Minibinder design against a PilZ domain-containing protein

Target, a PilZ domain-containing protein: MAGDVFDSRGHEHRAFTRSGVSITASVREQGGGRQQVEIVDLSQAGFRMRTASFIAPDRIIFLTLPGYNPLEARIAWHEIEYYGCEFVQRLHAAVYDDIVRRYPLFKVRN

Starting binder: MIFHIAMNLKERGLNDKKIKKLEKKMKKLLKKYMGRDVKVEVNIEGDYAVFSAYFDESDDRDFLWDVMTDVRRELDKMIQ

The predicted pose of the binder on its target:
């Protein structure tokens, strides 16, 4: 039935899949020093990070994941030690898939 | 739970009138997404206007993360 197509097409953009991850990464504020953060989830559009340090809101930050080039993002909101961030340029799907595969939320020790 | 959106006063060209418009829009968006009125407070903190939304601890945090990200995006559109 074609009825479901209208419901899908009624939204101006689709929410990207968000995956729980566990990545120790670094963030640099524009014009500031680097600090270590934990990325707790990721989508093609953005990420959530945890840090005890204050990060100046409403500014561009640079996220460096191990093994990847730095990514520009902006802080959208914060709640206690969590910061919600949106990438300036969305991740290519292949890059997103590779990151989620490399840094799963749960690791089984051998 | 309290979520905060901060906007730089000078970089965004915010005055009291614009801040009130942003606050009203934020309340309208949150009512749409949550299906109920959501308490919003605005405080001037240093160089920032900080919009704080108050949620119950029983609210779905992952949903609120998505909601607040979308709210931020919509507020940014108002002040380009």
């Amino acid at each position: 039935m074609a009825g479901d197509v209208f419901d899908s097409r009624g939204h101006e953009h689709r929410a990207f899949t968000r995956s729980g991850v566990s990545i120790t990464a670094s963030v640099r504020e524009q014009g500031g020093g680097r600090q270590q953060v934990e990325i707790v989830d990721l989508s093609q559009a953005g990420f959530r990070m945890r840090t005890a340090s204050f990060i100046a809101p409403d500014r561009i930050i640079f996220l460096t994941l191990p093994g990847y080039n730095p990514l520009e993002a902006r802080i959208a909101w914060h709640e206690i030690e969590y910061y919600g961030c949106e990438f300036v340029q969305r991740l290519h799907a292949a890059v997103y898939d590779d990151i989620v595969r490399r840094y799963p939320l749960f690791k089984v020790r051998n | 739970m309290i979520f905060h959106i901060a906007m730089n006063l000078k970089e965004r060209g915010l005055n009291d009138k614009k801040i009130k418009k942003l606050e009203k829009k934020m309340k309208k968006l949150l009512k749409k997404y949550m299906g109920r009125d959501v308490k919003v407070e605005v405080n001037i903190e240093g160089d920032y206007a900080v919009f704080s939304a108050y949620f119950d601890e029983s609210d779905d945090r992952d949903f609120l993360w998505d909601v607040m990200t979308d709210v931020r995006r919509e507020l940014d559109k108002m002040i380009q």

All structures and binding outcomes here were computed rather than measured.

1. Swapped into the starting design, the Thr69Arg change impaired predicted binding. Thr69, on the binder's second helix, had hydrogen bonded to target Trp77. Arginine lay against target Glu86 instead, and binder Trp65 also lost its backbone hydrogen bond to Trp77. New contacts between binder Asp62 and target Arg18 did not compensate, suggesting that a short polar side chain fitted better here.

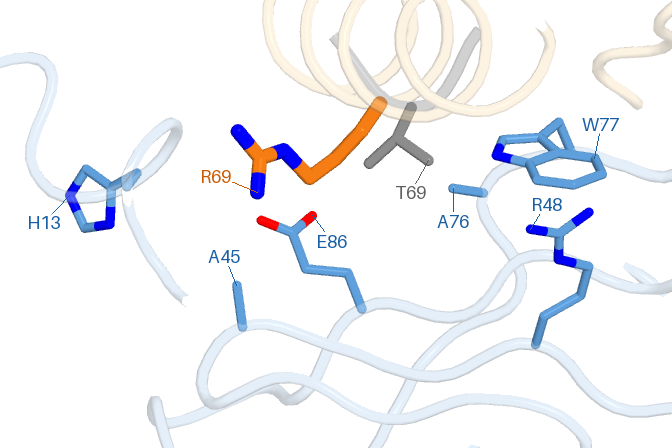
Thr69Arg near target Arg48, Trp77 and Glu86, with the old side chain gray, the new one orange and target residues blue. The close-ups each come from a single predicted structure, whose polar contacts are dashed; the description keeps to bonds found in a majority of the models.

2. With Asp66Ser, the binder's predicted affinity fell. On the second helix, a salt bridge to target Arg18 became a hydrogen bond, while Ser66 and binder Asp70 came to rest against target His11. A neutral hydroxyl was probably a poorer partner for arginine than the carboxylate had been.

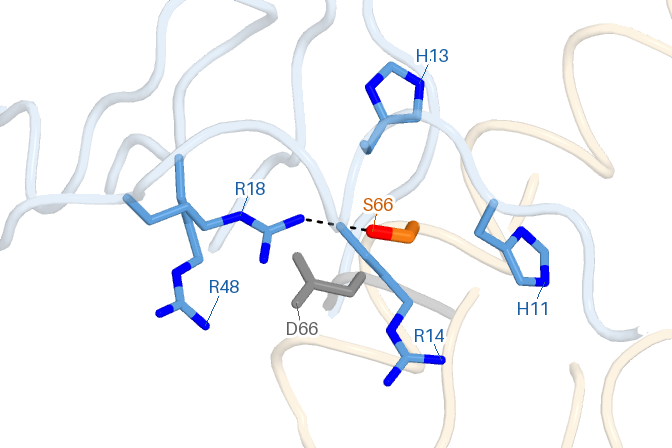
Asp66Ser with target His11, Arg18 and Arg48.

3. The modelled affinity of the Ile5Lys and Arg73Tyr variant came out far behind the running best. Ile5, on the binder's first strand, had grazed target Ala76 and Trp77, and Arg73, on its second helix, had formed a salt bridge with target Glu86. The variant could not be placed reliably on the target. Either the charge added beside nonpolar groups or the removal of the bridge could have been responsible.

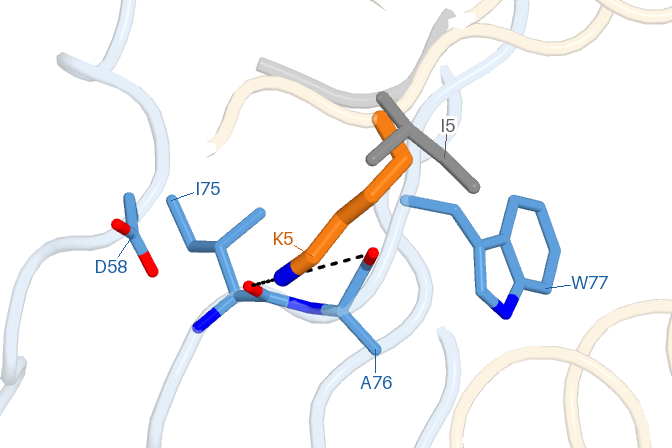
Ile5Lys with target Asp58, Ile75, Ala76 and Trp77.

4. The His4Asn variant's engagement with the target was predicted to remain about steady. Both first-strand residues lay against target His78 and made a backbone-to-backbone hydrogen bond with it. Such a bond does not use the side chain, which may explain the tolerance. The starting design remained the running best.

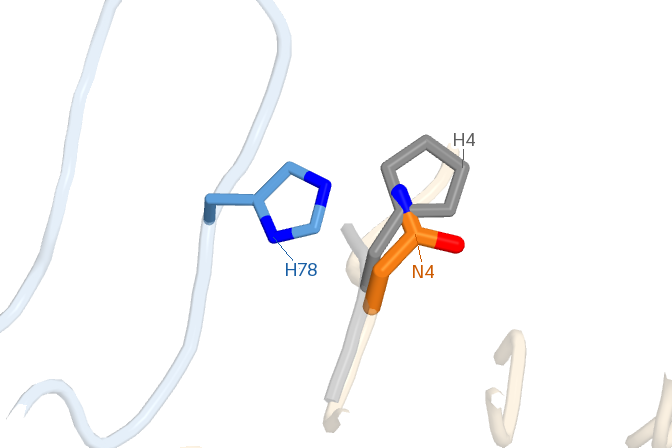
His4Asn beside target His78.

5. Our model suggested that Met7Phe with Tyr48Asn greatly enhanced recognition of the target. First-strand position 7 only brushed target Asp58 before and after. On the third strand, Tyr48 had rested on target Pro57, whereas asparagine just skimmed Pro57 and Asp58. Binder Arg72 gained a hydrogen bond to the backbone of target Ile75. Removing a bulky ring may have let the binder settle more closely, although neither change was tested alone. Both were carried forward.

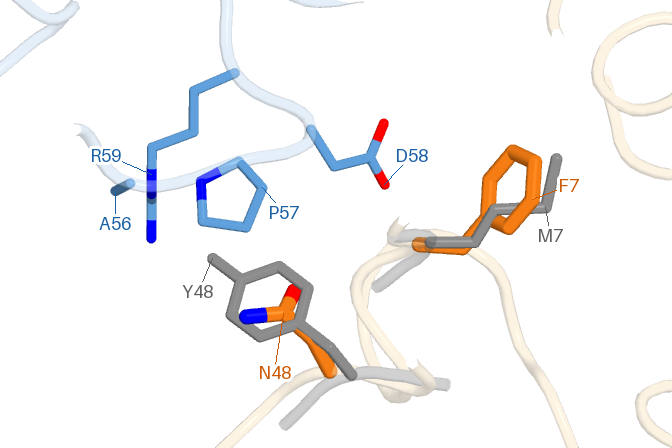
Tyr48Asn and Met7Phe with target Ala56, Pro57, Asp58 and Arg59.

6. The Phe7His variant's predicted binding roughly paralleled the running best. Histidine, like phenylalanine, made only glancing contact with target Asp58, so the interface seemed to have no particular need for a nonpolar ring here. The binder kept Phe7.

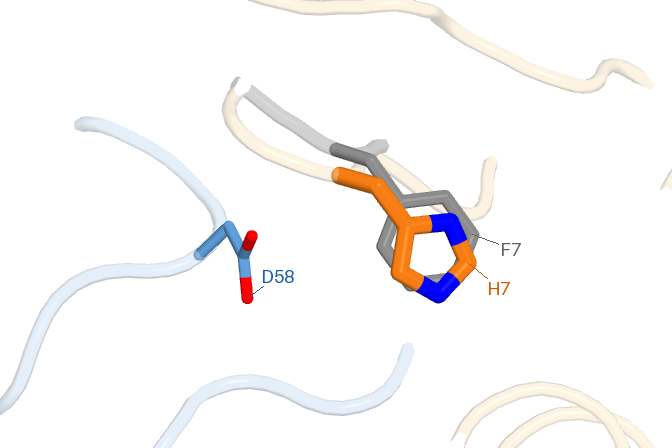
Phe7His beside target Asp58.

7. Swapped into the running best, Ile2Gln left computed binding essentially unaltered. Both residues, near the start of the first strand, sat at the fringe of target His78 and Glu79, where polarity apparently mattered little. Binder Asn8 gained contact with target Asp58 without evident benefit, and the change was not kept.

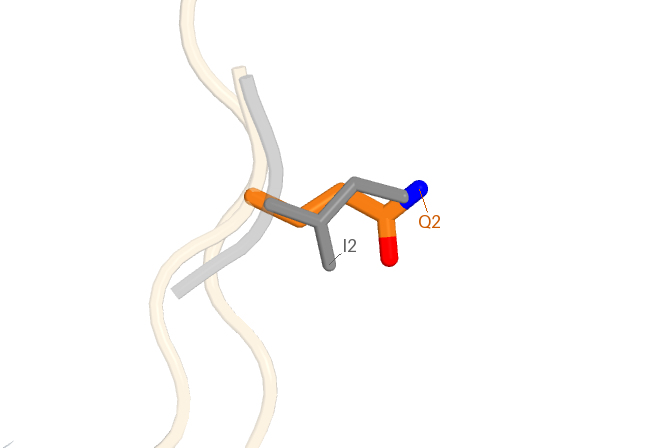
Ile2Gln, with no target residue close enough to be drawn.

8. With Arg61Glu and Met68Ala, predicted affinity fell sharply. Both lay on the second helix. Arg61 had formed a salt bridge with target Glu79, and glutamate put two negative charges together instead. Ala68 still met target Trp77, though alanine offers much less nonpolar surface than methionine. Repulsion was a plausible cause, but poorer cover of the ring could also have contributed.

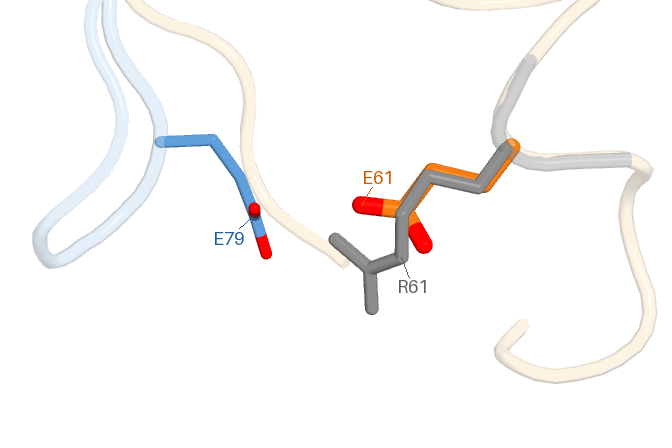
Arg61Glu beside target Glu79.

9. Set against the running best, the expected affinity of the His4Trp and Ile5Tyr variant came out far behind. Binder His4 had paired its backbone with target His78, and Ile5 had lightly touched target Ala76 and Trp77. No dependable bound arrangement emerged. Two large adjacent rings may have crowded the first strand against the target or disturbed the binder's own fold.

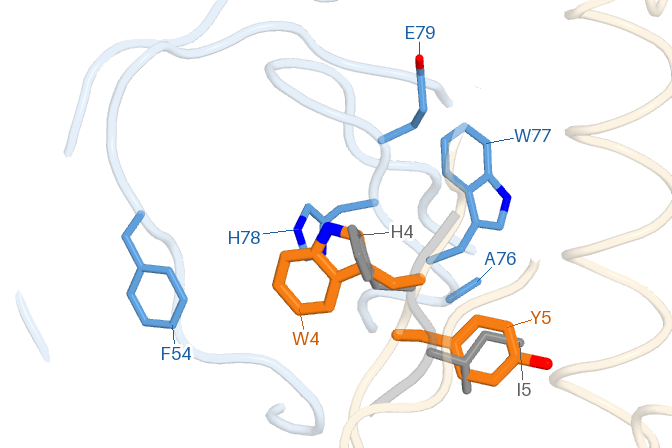
His4Trp and Ile5Tyr laid onto the earlier design's pose, with target Phe54, Ala76, Trp77 and His78.

10. With Arg12Tyr and Arg72Gln, modelled engagement faded severely. Binder Arg12, in a loop, and Arg72, on the second helix, had both formed salt bridges with target Asp58. Arg72 had also rested on target Ala76 and hydrogen bonded to the backbone of target Ile75. The variant's placement was uncertain, but shorter, neutral glutamine may have failed to reach that backbone, and neither replacement could balance the charge on Asp58.

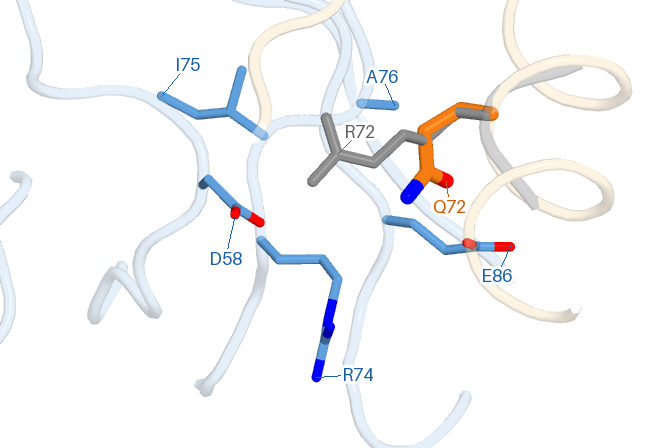
Arg72Gln laid onto the earlier design's pose, with target Asp58, Ile75 and Ala76.

11. Our model suggested that Met1Pro with Phe63Tyr hindered recognition. At the tip of the first strand, proline pressed against target Glu79, which methionine had scarcely reached. Position 63, on the second helix, had no consistent target contact with either ring. These contacts did not explain the decline.

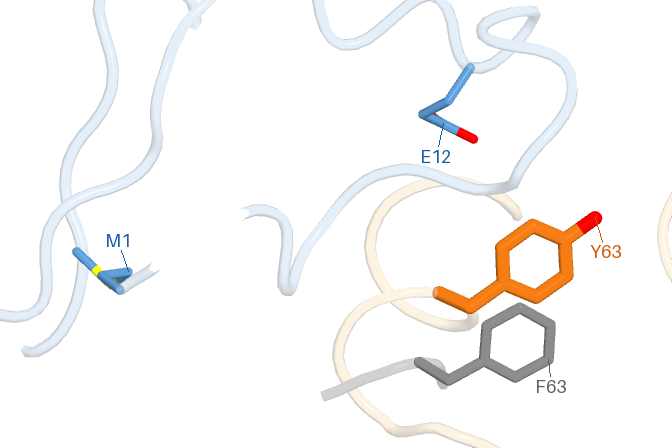
Phe63Tyr with target Met1 and Glu12.

12. In predicted binding, the Glu11Met and Arg61Gln variant greatly underperformed the running best. The changes removed the charges behind two salt bridges, from binder loop residue Glu11 to target Arg59 and from binder Arg61 to target Glu79, and the model found no convincing complex. Together with trial 8, this hinted that Arg61 mattered, though it was changed alongside another residue both times.

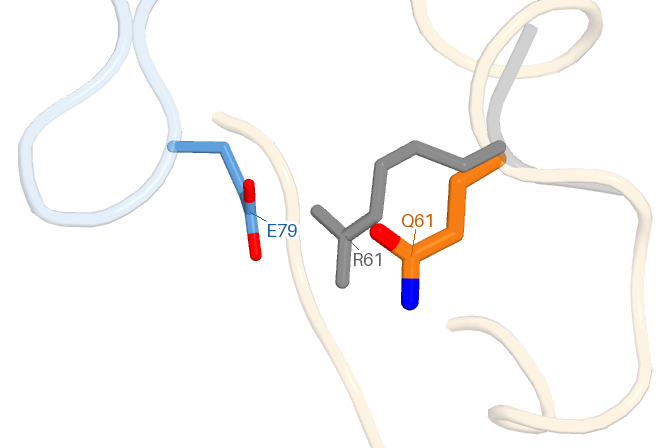
Arg61Gln laid onto the earlier design's pose, beside target Glu79.

13. Introduced into the running best, Phe3Lys impaired modelled binding. On the first strand, phenylalanine had lain against target Trp77 and Glu79. Lysine gained a salt bridge with Glu79 but gave up Trp77, and binder Trp65 and Thr69 lost their hydrogen bonds to that residue too. Aromatic contact with Trp77 appeared to be worth more than an extra charge pair.

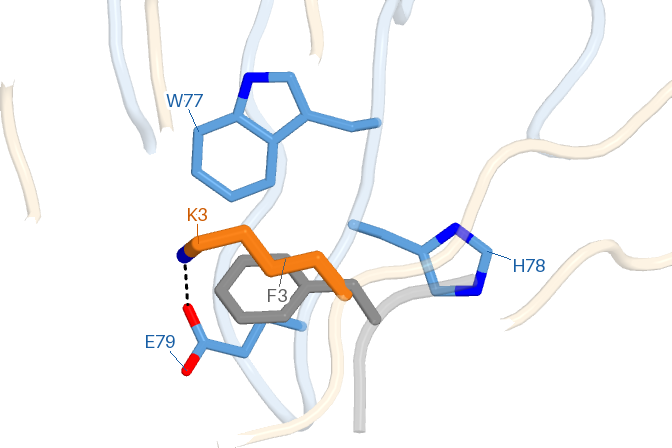
Phe3Lys with target Trp77, His78 and Glu79.

14. With His4Thr and Thr69Val, computed affinity fell. Binder Thr4 kept the backbone bond to target His78 but no longer nestled against it. Val69, similar in shape to threonine but lacking its hydroxyl, lost the hydrogen bonds to target Arg48 and Trp77. The binder shifted, and its Trp65 lost the backbone bond to Trp77. As in trial 1, the missing hydroxyl was a plausible cause, though here the strand change could have contributed.

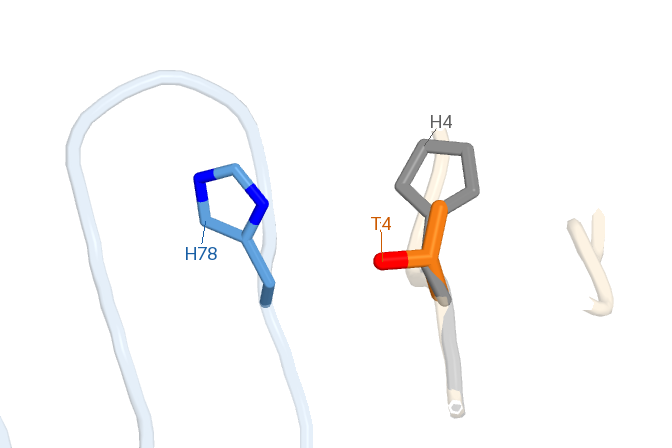
His4Thr beside target His78.

15. The predicted affinity of the Ile5Ala variant came out about even with the running best. Alanine kept a faint contact with target Ala76 and lost the one with target Trp77. This strand position apparently needed little bulk, in contrast to the poor showing of the paired changes that put lysine or tyrosine there. The binder retained Ile5.

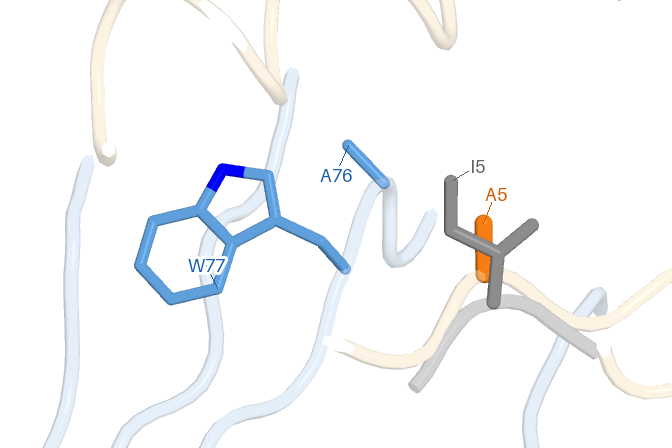
Ile5Ala with target Ala76 and Trp77.

16. The Arg12Tyr variant's engagement was predicted to intensify. The loop arginine had paired with target Asp58 but also sat near the like charge of target Arg74, which tyrosine merely brushed. Contacts around Asp58 rearranged: binder Asn8 exchanged a backbone hydrogen bond to it for another hydrogen bond, binder Asn48 settled against it, and binder Arg72 lost its salt bridge. Relief of repulsion may have outweighed the lost bridges. The change was carried forward, and its success alone pointed to Arg72Gln as the likely liability in trial 10.

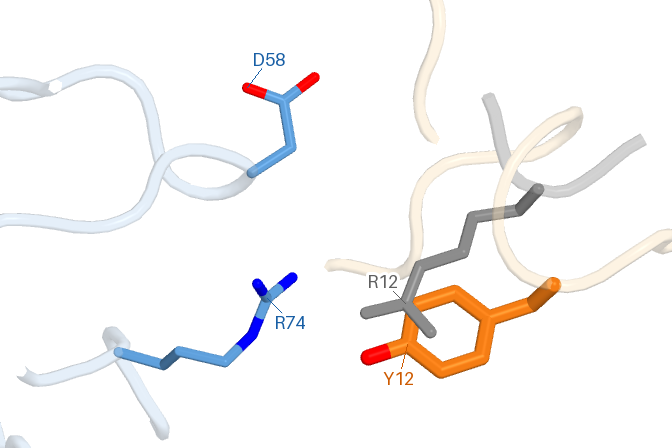
Arg12Tyr with target Asp58 and Arg74.

17. Our model suggested that Ile2Val with Asp62Val enhanced recognition. Binder position 2 stayed at the margin of target His78 and Glu79, and position 62, on the second helix, had no lasting target contact before or after. The only new feature was binder Arg73 approaching the like charge of target Arg18, so the contacts did not explain the gain. Both changes were carried forward.

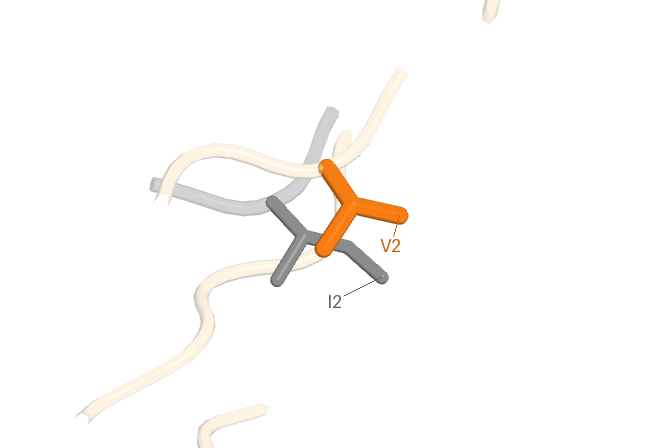
Ile2Val, with no target residue near enough to be drawn.

18. The His4Ser and Arg72Leu variant's computed binding fell far short of the running best, with no reliable placement on the target. Binder Arg72 had hydrogen bonded to the backbone of target Ile75 and Ala76, which a leucine side chain cannot do. Serine could in principle keep the backbone pairing with target His78, as asparagine and threonine had. That made Arg72Leu the likelier cause, although it was not isolated.

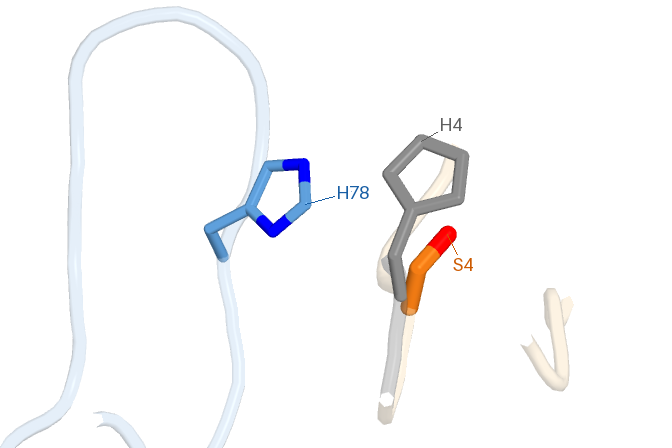
His4Ser laid onto the earlier design's pose, beside target His78.

19. Swapped into the running best, His4Ile and Trp65Tyr severely impaired predicted binding. Binder Ile4 preserved the contacts with target His78. On the second helix, Trp65 had spanned target Val40, Arg48, Trp77 and Tyr82, whereas tyrosine reached only Arg48 and Trp77. The binder shifted, its Thr69 lost the hydrogen bond to target Arg48, and its Glu11 approached the like charge of target Asp58. The smaller ring probably filled the site less well, though an effect of His4Ile could not be excluded.

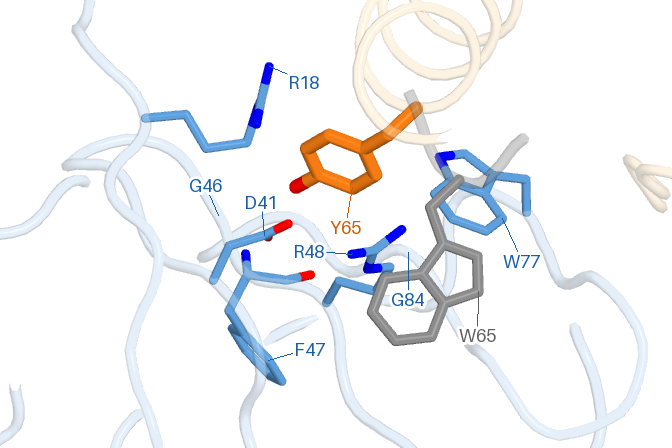
Trp65Tyr with target Arg18, Asp41, Arg48 and Trp77.

The best design overall came from trial 17. It carried Ile2Val, Met7Phe, Arg12Tyr, Tyr48Asn and Asp62Val, and was predicted to bind far better than the start.

Final binder: MVFHIAFNLKEYGLNDKKIKKLEKKMKKLLKKYMGRDVKVEVNIEGDNAVFSAYFDESDDRVFLWDVMTDVRRELDKMIQ

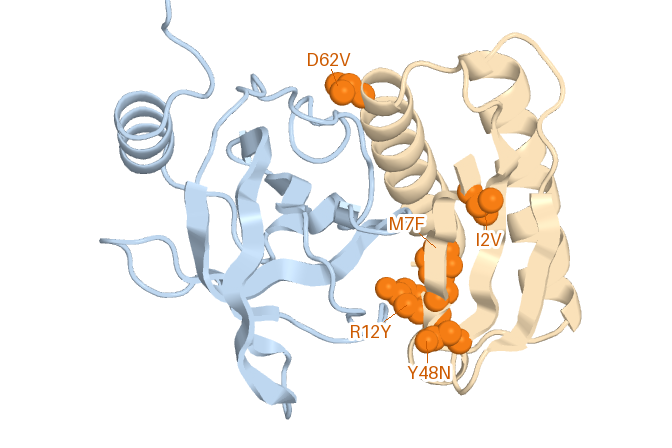
The final complex, with the target pale blue, the binder pale orange and side chains that differ from the start as orange spheres.

For this target, the predictions favored a binder strand paired through position 4 with the backbone of target His78, beside a helix that helped enclose target Trp77. Around that tryptophan, they favored a binder with an aromatic ring at 3, a broad tryptophan at 65 and a small hydrogen-bonding threonine at 69, with Met68 adding nonpolar contact. Binder Arg72 appeared valuable for reaching the backbone of target Ile75 and Ala76. The preferred designs also matched charges, with binder Arg61 facing target Glu79, binder Arg73 facing target Glu86, and binder Asp66 facing target Arg18 or, in the final design, Arg48. The evidence for positions 61, 65, 68, 72 and 73 came only from paired changes.

Near target Pro57, Asp58 and Arg74, the predictions favored neutral tyrosine over arginine at binder position 12, and possibly a smaller side chain at 48. Positions 2 and 7 tolerated polar replacements, 4 accepted asparagine and 5 accepted alanine. The predictions argued against crowding the paired strand with large rings, removing the helix's matched charges, or trading contact with target Trp77 for a new salt bridge.